# A minibinder against fungal prefoldin subunit 6

The starting design, a 93-residue minibinder, lays one of its strands alongside a strand of its target, fungal prefoldin subunit 6.

Target sequence: MTYQSKLETISKNYQKTQDELFRMLEAQQKLNSQFQENKLVQKEFSILENEAIIYKLTGPILIKQKKSEAILNVKKRLEYIETEM

Starting design: GIVFDDDDKDVRVFYLVDDDGAIVIIIFIDEDGIKLFVFDKNGNPDSADVPMKVTPEQPSPNARRYTFYDKNGKPVFIVIVTSDDFWVIEYPQ

This is the structural model for those sequences.
């Protein structure tokens, strides 16, 4: 085994590790963005009047949701995102 | 519920319908912004086809909030668009 062959193996492994780190950082950035977006929605729901009606786009259809259910669903989503971060 | 239909790739159109299938709201979204039209029980647009006044906001890079106002300046709809979700909030009149 030549010295140059060992250097090539080390270089390839280094690049593979860097590529994996980059993908992990991108995934973490996406989770952070999703978290901030859902915190914003949570804040909007917290100041709504009780008579406000909430609809969520589900597939091609806007579906009416009770305020309490919408708040709970956002809370659960935030908890899920936190476990993945 | 609402039926989504988009024949133009540059424009997204969303419909809110009542339990009888009559259109209550049409929402248009394109690169220039968002417009919302409200229809009465007879299927006529409110204010003669004039869209509701809207205030767009961008509280984060991937979130948009649009507040729609009636003639008196009272907010009646808020539309929140995020990366994964599209929410409509209606304030009863």
């Amino acid at each position: 085994m030549t010295y140059q062959s060992k250097l090539e193996t080390i270089s390839k492994n280094y690049q593979k590790t860097q590529d994996e780190l980059f993908r992990m950082l991108e995934a973490q950035q996406k989770l952070n963005s999703q978290f901030q977006e859902n915190k914003l929605v949570q804040k909007e729901f917290s100041i709504l009047e009780n008579e406000a009606i909430i609809y969520k786009l589900t597939g091609p259809i806007l579906i009416k949701q009770k305020k309490s259910e919408a708040i709970l669903n956002v809370k659960k989503r935030l908890e899920y995102i936190e476990t993945e971060m | 519920g609402i039926v989504f239909d988009d024949d133009d790739k540059d424009v997204r159109v969303f419909y809110l319908v009542d339990d009888d299938g009559a259109i209550v709201i049409i929402i248009f979204i394109d690169e220039d912004g968002i417009k919302l039209f409200v229809f009465d029980k007879n299927g006529n647009p409110d204010s003669a086809d004039v869209p509701m006044k809207v205030t767009p906001e961008q509280p984060s890079p991937n979130a948009r909030r649009y507040t729609f106002y009636d003639k008196n300046g009272k907010p009646v709809f808020i539309v929140i668009v995020t990366s994964d979700d599209f929410w409509v909030i209606e304030y009863p009149q």

Binder residues Phe86, Val88 and Glu90, in the seventh strand, form backbone hydrogen bonds with target Leu57, Tyr55 and Ile53, respectively. Between them, Trp87 and Ile89 reach toward the target's helices, while the preceding binder loop meets polar and charged side chains. All structures and binding outcomes here are computational estimates, and none has been measured. Each mutant is compared with the parent sequence, the best design up to that point.

## T82F and D84L

In that loop, Thr82 touches target Glu37, while Asp84 hydrogen-bonds to target Gln34 and forms a salt bridge with Arg77. Carrying T82F and D84L, the modelled complex appears far less stable than the parent's. No reliable binding arrangement emerges. Two bulky hydrophobic groups probably suit this polar patch poorly.

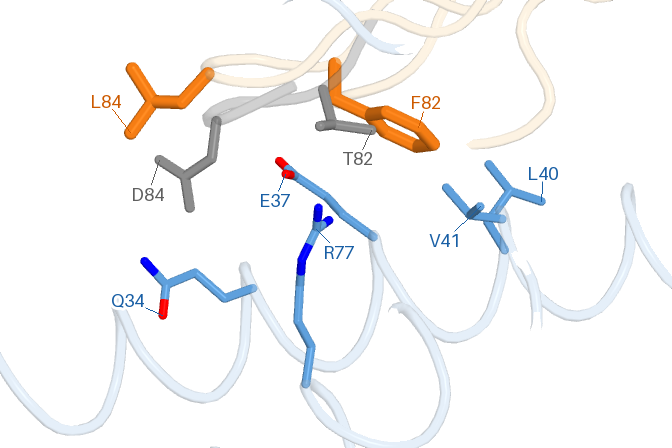
T82F and D84L near target Gln34, Glu37 and Arg77, with old side chains gray, new ones orange and target residues blue. These views use one predicted model apiece and draw its polar contacts as dashes; the text follows the consensus of the predictions, so the two can differ.

## D84M and E90K

Asp84 changes along with Glu90, whose side chain hydrogen-bonds to target Tyr55. Against the parent, this mutant roughly ties on predicted affinity. Met84 rests against target Gln34 and Arg77, and Lys90 lies against Tyr55 while keeping its backbone bond. Packing may compensate for the lost polar interactions. The parent stays.

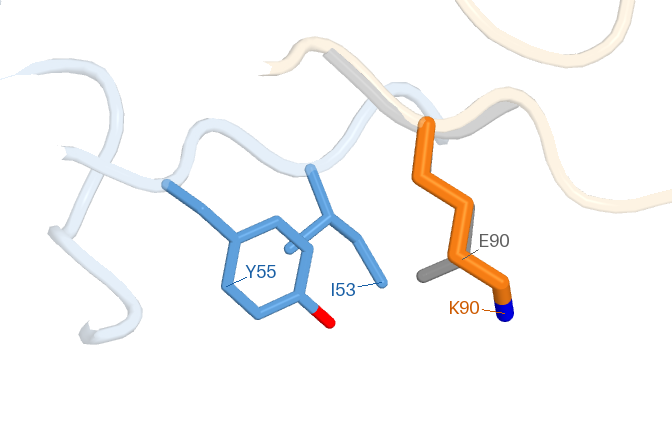
E90K beside target Ile53 and Tyr55.

## F86Y, W87R and I89V

Phe86 touches target Leu57 and Leu62, and Ile89 meets target Phe45 and Leu48. Trp87 nestles among target Val41, Phe45, Ile54, Lys56, Ala70 and Val74. In this mutant, the binder's predicted hold is much weaker. Its placement becomes uncertain. A charge in the largely hydrophobic tryptophan site is a plausible cause, though the substitutions cannot be separated.

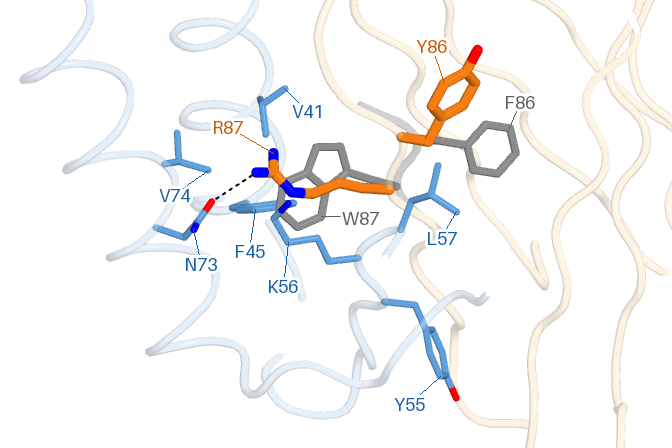
W87R and F86Y near target Val41, Phe45, Lys56 and Leu57.

## W87R and I89F

These substitutions replace the two strand residues that share target Phe45. Predicted binding deteriorates sharply, and no dependable complex forms. Arginine recurs with a different partner at position 89, which strengthens the suspicion against it, although phenylalanine could also crowd the site.

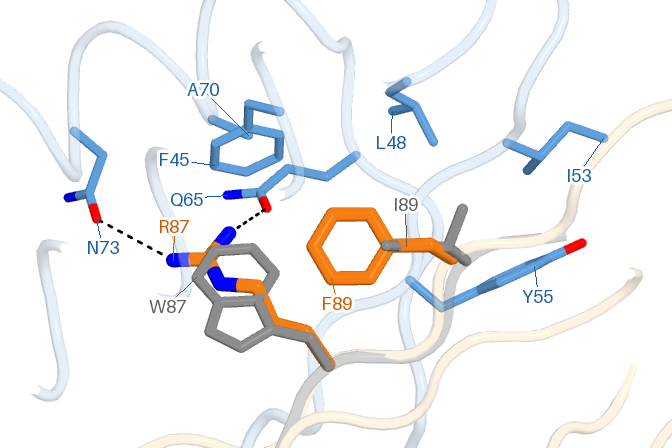
W87R and I89F near target Phe45, Leu48 and Ala70.

## F14L and I89K

Phe14, in the binder's first strand, touches target Leu57; Ile89 covers target Phe45 and Leu48. With F14L and I89K, the computed complex appears much less stable. The binder finds no convincing position. Burying lysine against nonpolar side chains is likely costly, and the smaller residue at position 14 may contribute.

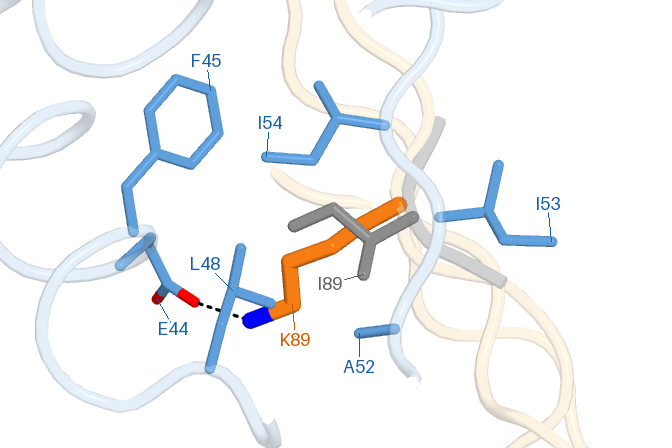
I89K near target Glu44, Phe45 and Leu48.

## P59L, T82V and V88L

The binder's loop residues Pro59 and Thr82 touch target Leu40 and Glu37, respectively, and Val88 lies against target Tyr55 and Leu62. On predicted affinity, this mutant about ties with the parent. The new side chains keep those partners, and Leu59 also reaches target Glu44. Hydrogen bonds from binder Asn62, the Ser83 backbone and Asp84 disappear, perhaps offsetting any gain. The parent is retained.

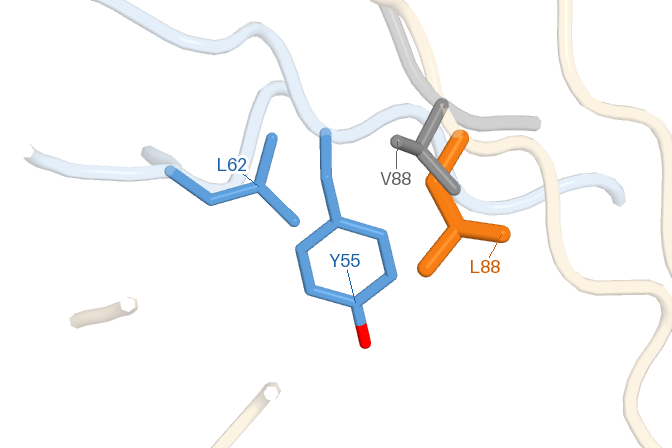
V88L beside target Tyr55 and Leu62.

## I2L and I80V

Ile2, near the binder's N-terminus, touches target Leu62, and Ile80, in the sixth strand, meets target Glu44. The binder's predicted hold is essentially unchanged. Leu2 only grazes target Ile61, and Val80 brushes target Val41 and Glu44, suggesting that neither original contact is critical. Neither substitution is kept.

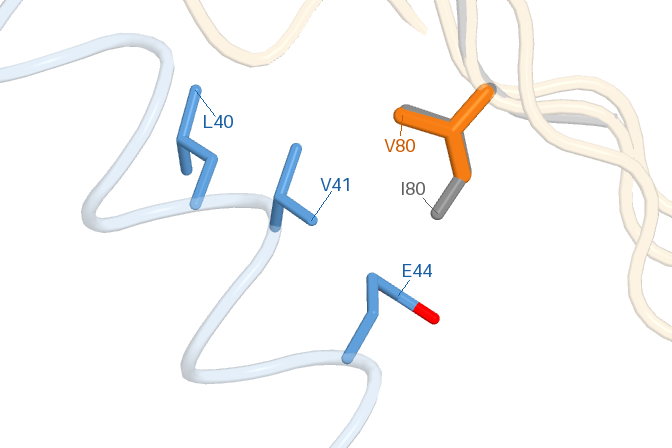
I80V near target Leu40, Val41 and Glu44.

## S83D and V88A

Ser83 hydrogen-bonds to target Glu37 through backbone and side chain, while Val88 contacts target Tyr55 and Leu62. Predicted binding holds about steady. Asp83 brings like charges together, Ala88 loses side-chain contact with Tyr55, and Asp84 loses its salt bridge. However, binder Tyr15 gains backbone bonds to target Pro60 and Leu62, which may compensate. The parent remains.

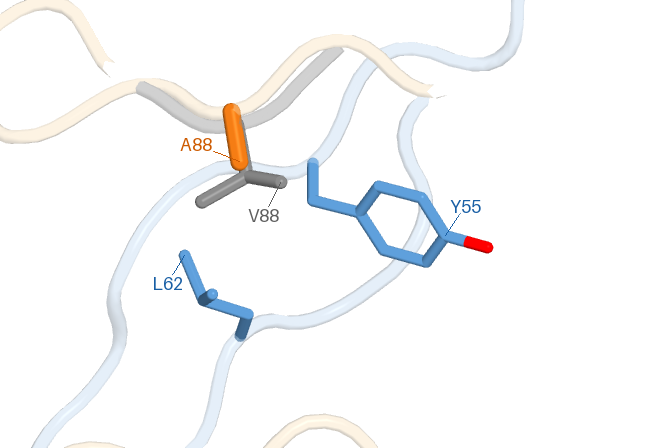
V88A beside target Tyr55 and Leu62.

## V3I, F86Y and Y91W

Val3 skims target Pro60, Phe86 touches target Leu57 and Leu62, and Tyr91, late in the seventh strand, rests on target Leu48 and Ala52. With these substitutions, the modelled complex appears less stable. Tyr86 loses Leu62 and Trp91 loses Ala52, while binder Asp84 gains a hydrogen bond to target Asn38 but nears the like-charged Glu37. The larger rings may fit less well, though no single cause stands out.

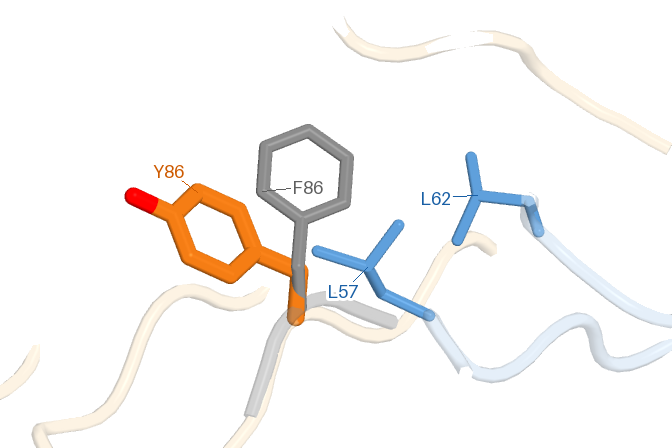
F86Y beside target Leu57 and Leu62.

## I80V, D84N and D85N

Ile80 touches target Glu44. Both loop aspartates form salt bridges with target Arg77, and Asp85 also pairs with target Lys56. This mutant loses heavily on predicted affinity, with no trustworthy docking arrangement. Since I80V and an uncharged residue 84 were each tolerated in earlier mutants, the likely cause is removing the charge at 85, or both charges together.

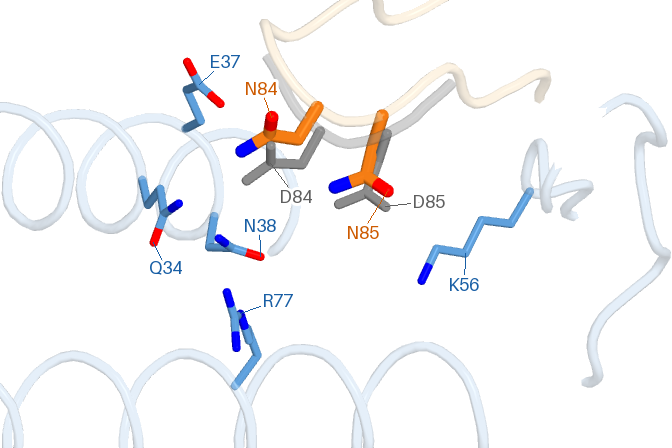
D84N and D85N near target Gln34, Lys56 and Arg77.

## I2M and W87K

Ile2 contacts target Leu62, and Trp87 fills the site between the target's helices and strand. The binder's computed hold is far weaker, and its position cannot be established. Position 2 has already accepted a change, so suspicion falls on lysine, which lacks the broad ring and brings positive charge near target Lys56.

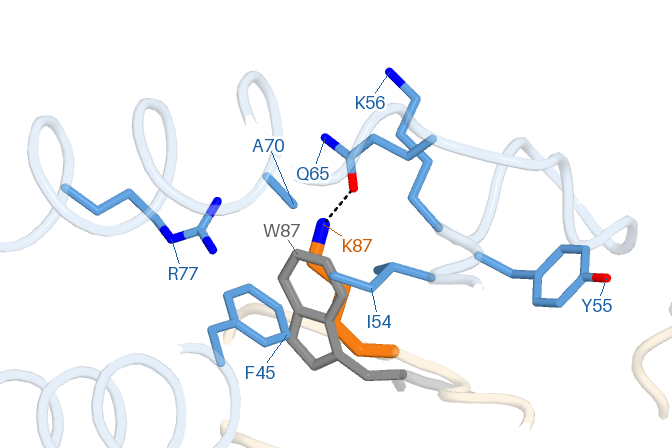
W87K near target Phe45, Ile54, Lys56 and Ala70.

## V17L and Y91H

Val17, in the first strand, has no consistent target contact; Tyr91 touches target Leu48 and Ala52. Predicted binding improves, and this mutant becomes the parent sequence. Leu17 still has no steady partner and His91 only brushes Leu48 and Ala52, but binder Tyr15 gains a backbone bond to target Leu62. The first strand may settle better, although the contacts do not show which substitution helps.

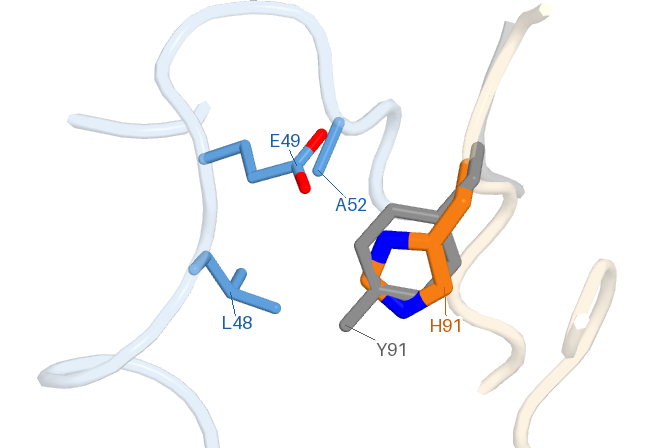
Y91H near target Leu48, Glu49 and Ala52.

## L17K and N62Y

Leu17 makes no lasting contact, while the binder's loop residue Asn62 hydrogen-bonds to target Ser33 and touches Glu37. Carrying L17K and N62Y, the modelled complex appears less stable than the new parent's. Tyr62 touches both partners without the hydrogen bond. An earlier mutant tolerated losing that bond, so the ring's bulk or an indirect effect of Lys17 may matter.

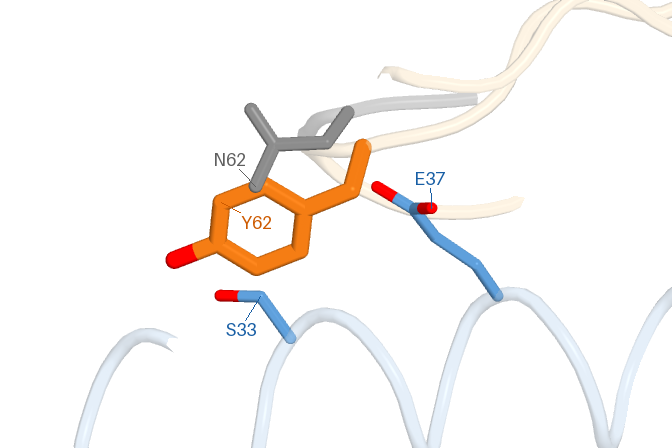
N62Y beside target Ser33 and Glu37.

## F86L and W87F

Phe86 contacts target Leu57 and Leu62, next to Trp87 in its hydrophobic site. This mutant loses to the parent on predicted affinity. Phe87 keeps target Val41, Phe45 and Lys56 but no longer reaches Ile54, Ala70 or Val74. Leu86 loses Leu62, as do binder Tyr15 and Leu16, though Ile2 gains contact there. The smaller ring probably underfills the site.

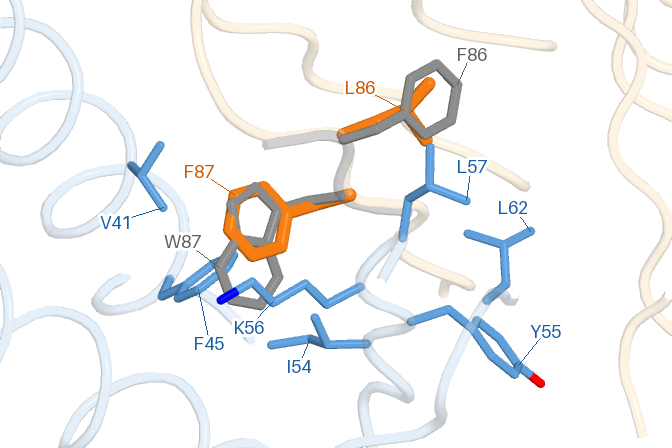
W87F and F86L near target Val41, Phe45, Ile54, Leu57 and Leu62.

## F4K, F86E and W87L

The binder's loop residue Phe4 now only skims target Pro60, while Phe86 and Trp87 cover nonpolar surfaces on either side of the paired strands. The binder's predicted hold is much weaker, with no credible bound arrangement. Shrinking residue 87 while placing a charge beside target Leu57 plausibly disrupts both surfaces.

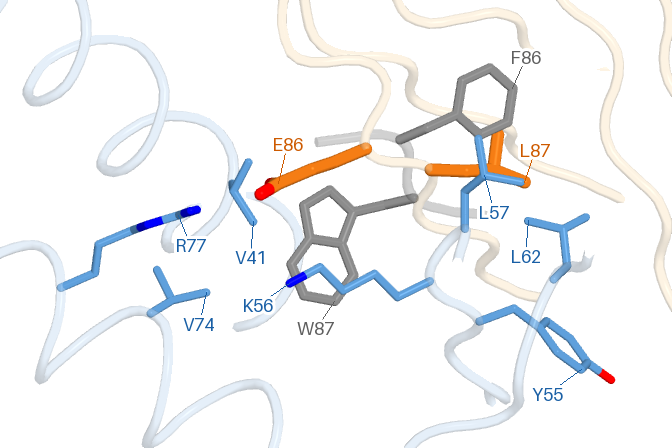
W87L and F86E, laid onto the earlier design's pose, near target Val41, Lys56, Leu57 and Leu62.

## I27M and P92D

Ile27, in the second strand, lightly touches target Leu62, and Pro92, near the C-terminus, rests against target Glu51. Predicted binding deteriorates. Both contacts persist, but binder Tyr15 loses its backbone bond to Leu62. That loss may contribute, as may replacing a rigid proline with an acid beside a glutamate.

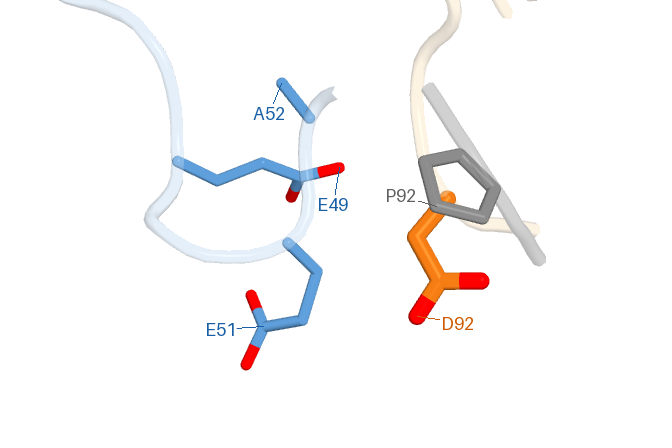
P92D near target Glu49, Glu51 and Ala52.

## D85E, F86L and V88L

Asp85 bridges target Lys56 and Arg77, Phe86 touches target Leu57 and Leu62, and Val88 meets target Tyr55 and Leu62. With these substitutions, the modelled complex appears more stable, and all three are carried forward. Glu85 keeps both salt bridges and adds packing against Lys56. Leu86 retains Leu57, Leu88 keeps both partners, and binder Tyr15 gains contact with target Ile61, though Asp84 loses its bond to Gln34. Glutamate's longer reach may help, but its effect is not isolated from the leucines'.

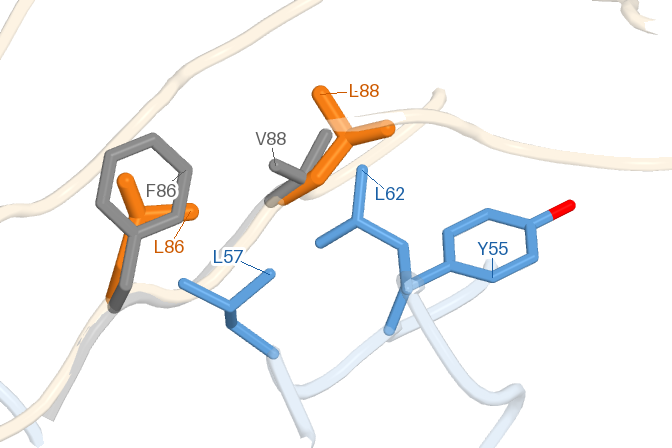
V88L and F86L beside target Tyr55, Leu57 and Leu62.

## What the target asks of a binder

The best design carries V17L, D85E, F86L, V88L and Y91H. It has a confidently modelled interface and is predicted to bind far better than the starting design.

Final design: GIVFDDDDKDVRVFYLLDDDGAIVIIIFIDEDGIKLFVFDKNGNPDSADVPMKVTPEQPSPNARRYTFYDKNGKPVFIVIVTSDELWLIEHPQ

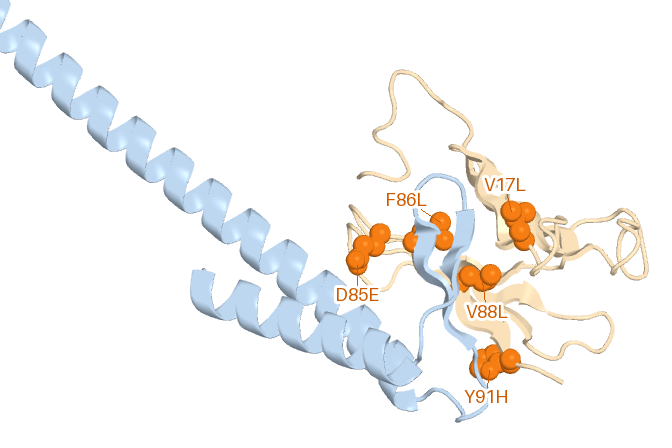
The whole final complex, target pale blue and binder pale orange, with side chains that differ from the start as orange spheres.

The predictions favor backbone pairing along two stretches of the target: binder positions 86, 88 and 90 with Leu57, Tyr55 and Ile53, and binder Tyr15 with Pro60 and Leu62. They favor tryptophan at 87, where every mutant with a replacement fares worse, and isoleucine at 89 against target Phase45 and Leu48. Nonpolar side chains suit 86 and 88, both leucine in the best design. An acid at 85 complements target Lys56 and Arg77, while 84 appears more forgiving and 91 needs no large ring.

Although the substitutions come in combinations, the predictions argue against charges at 86, 87 or 89, a smaller residue at 87, neutralizing both loop acids, and bulky hydrophobic groups at 82 and 84 together.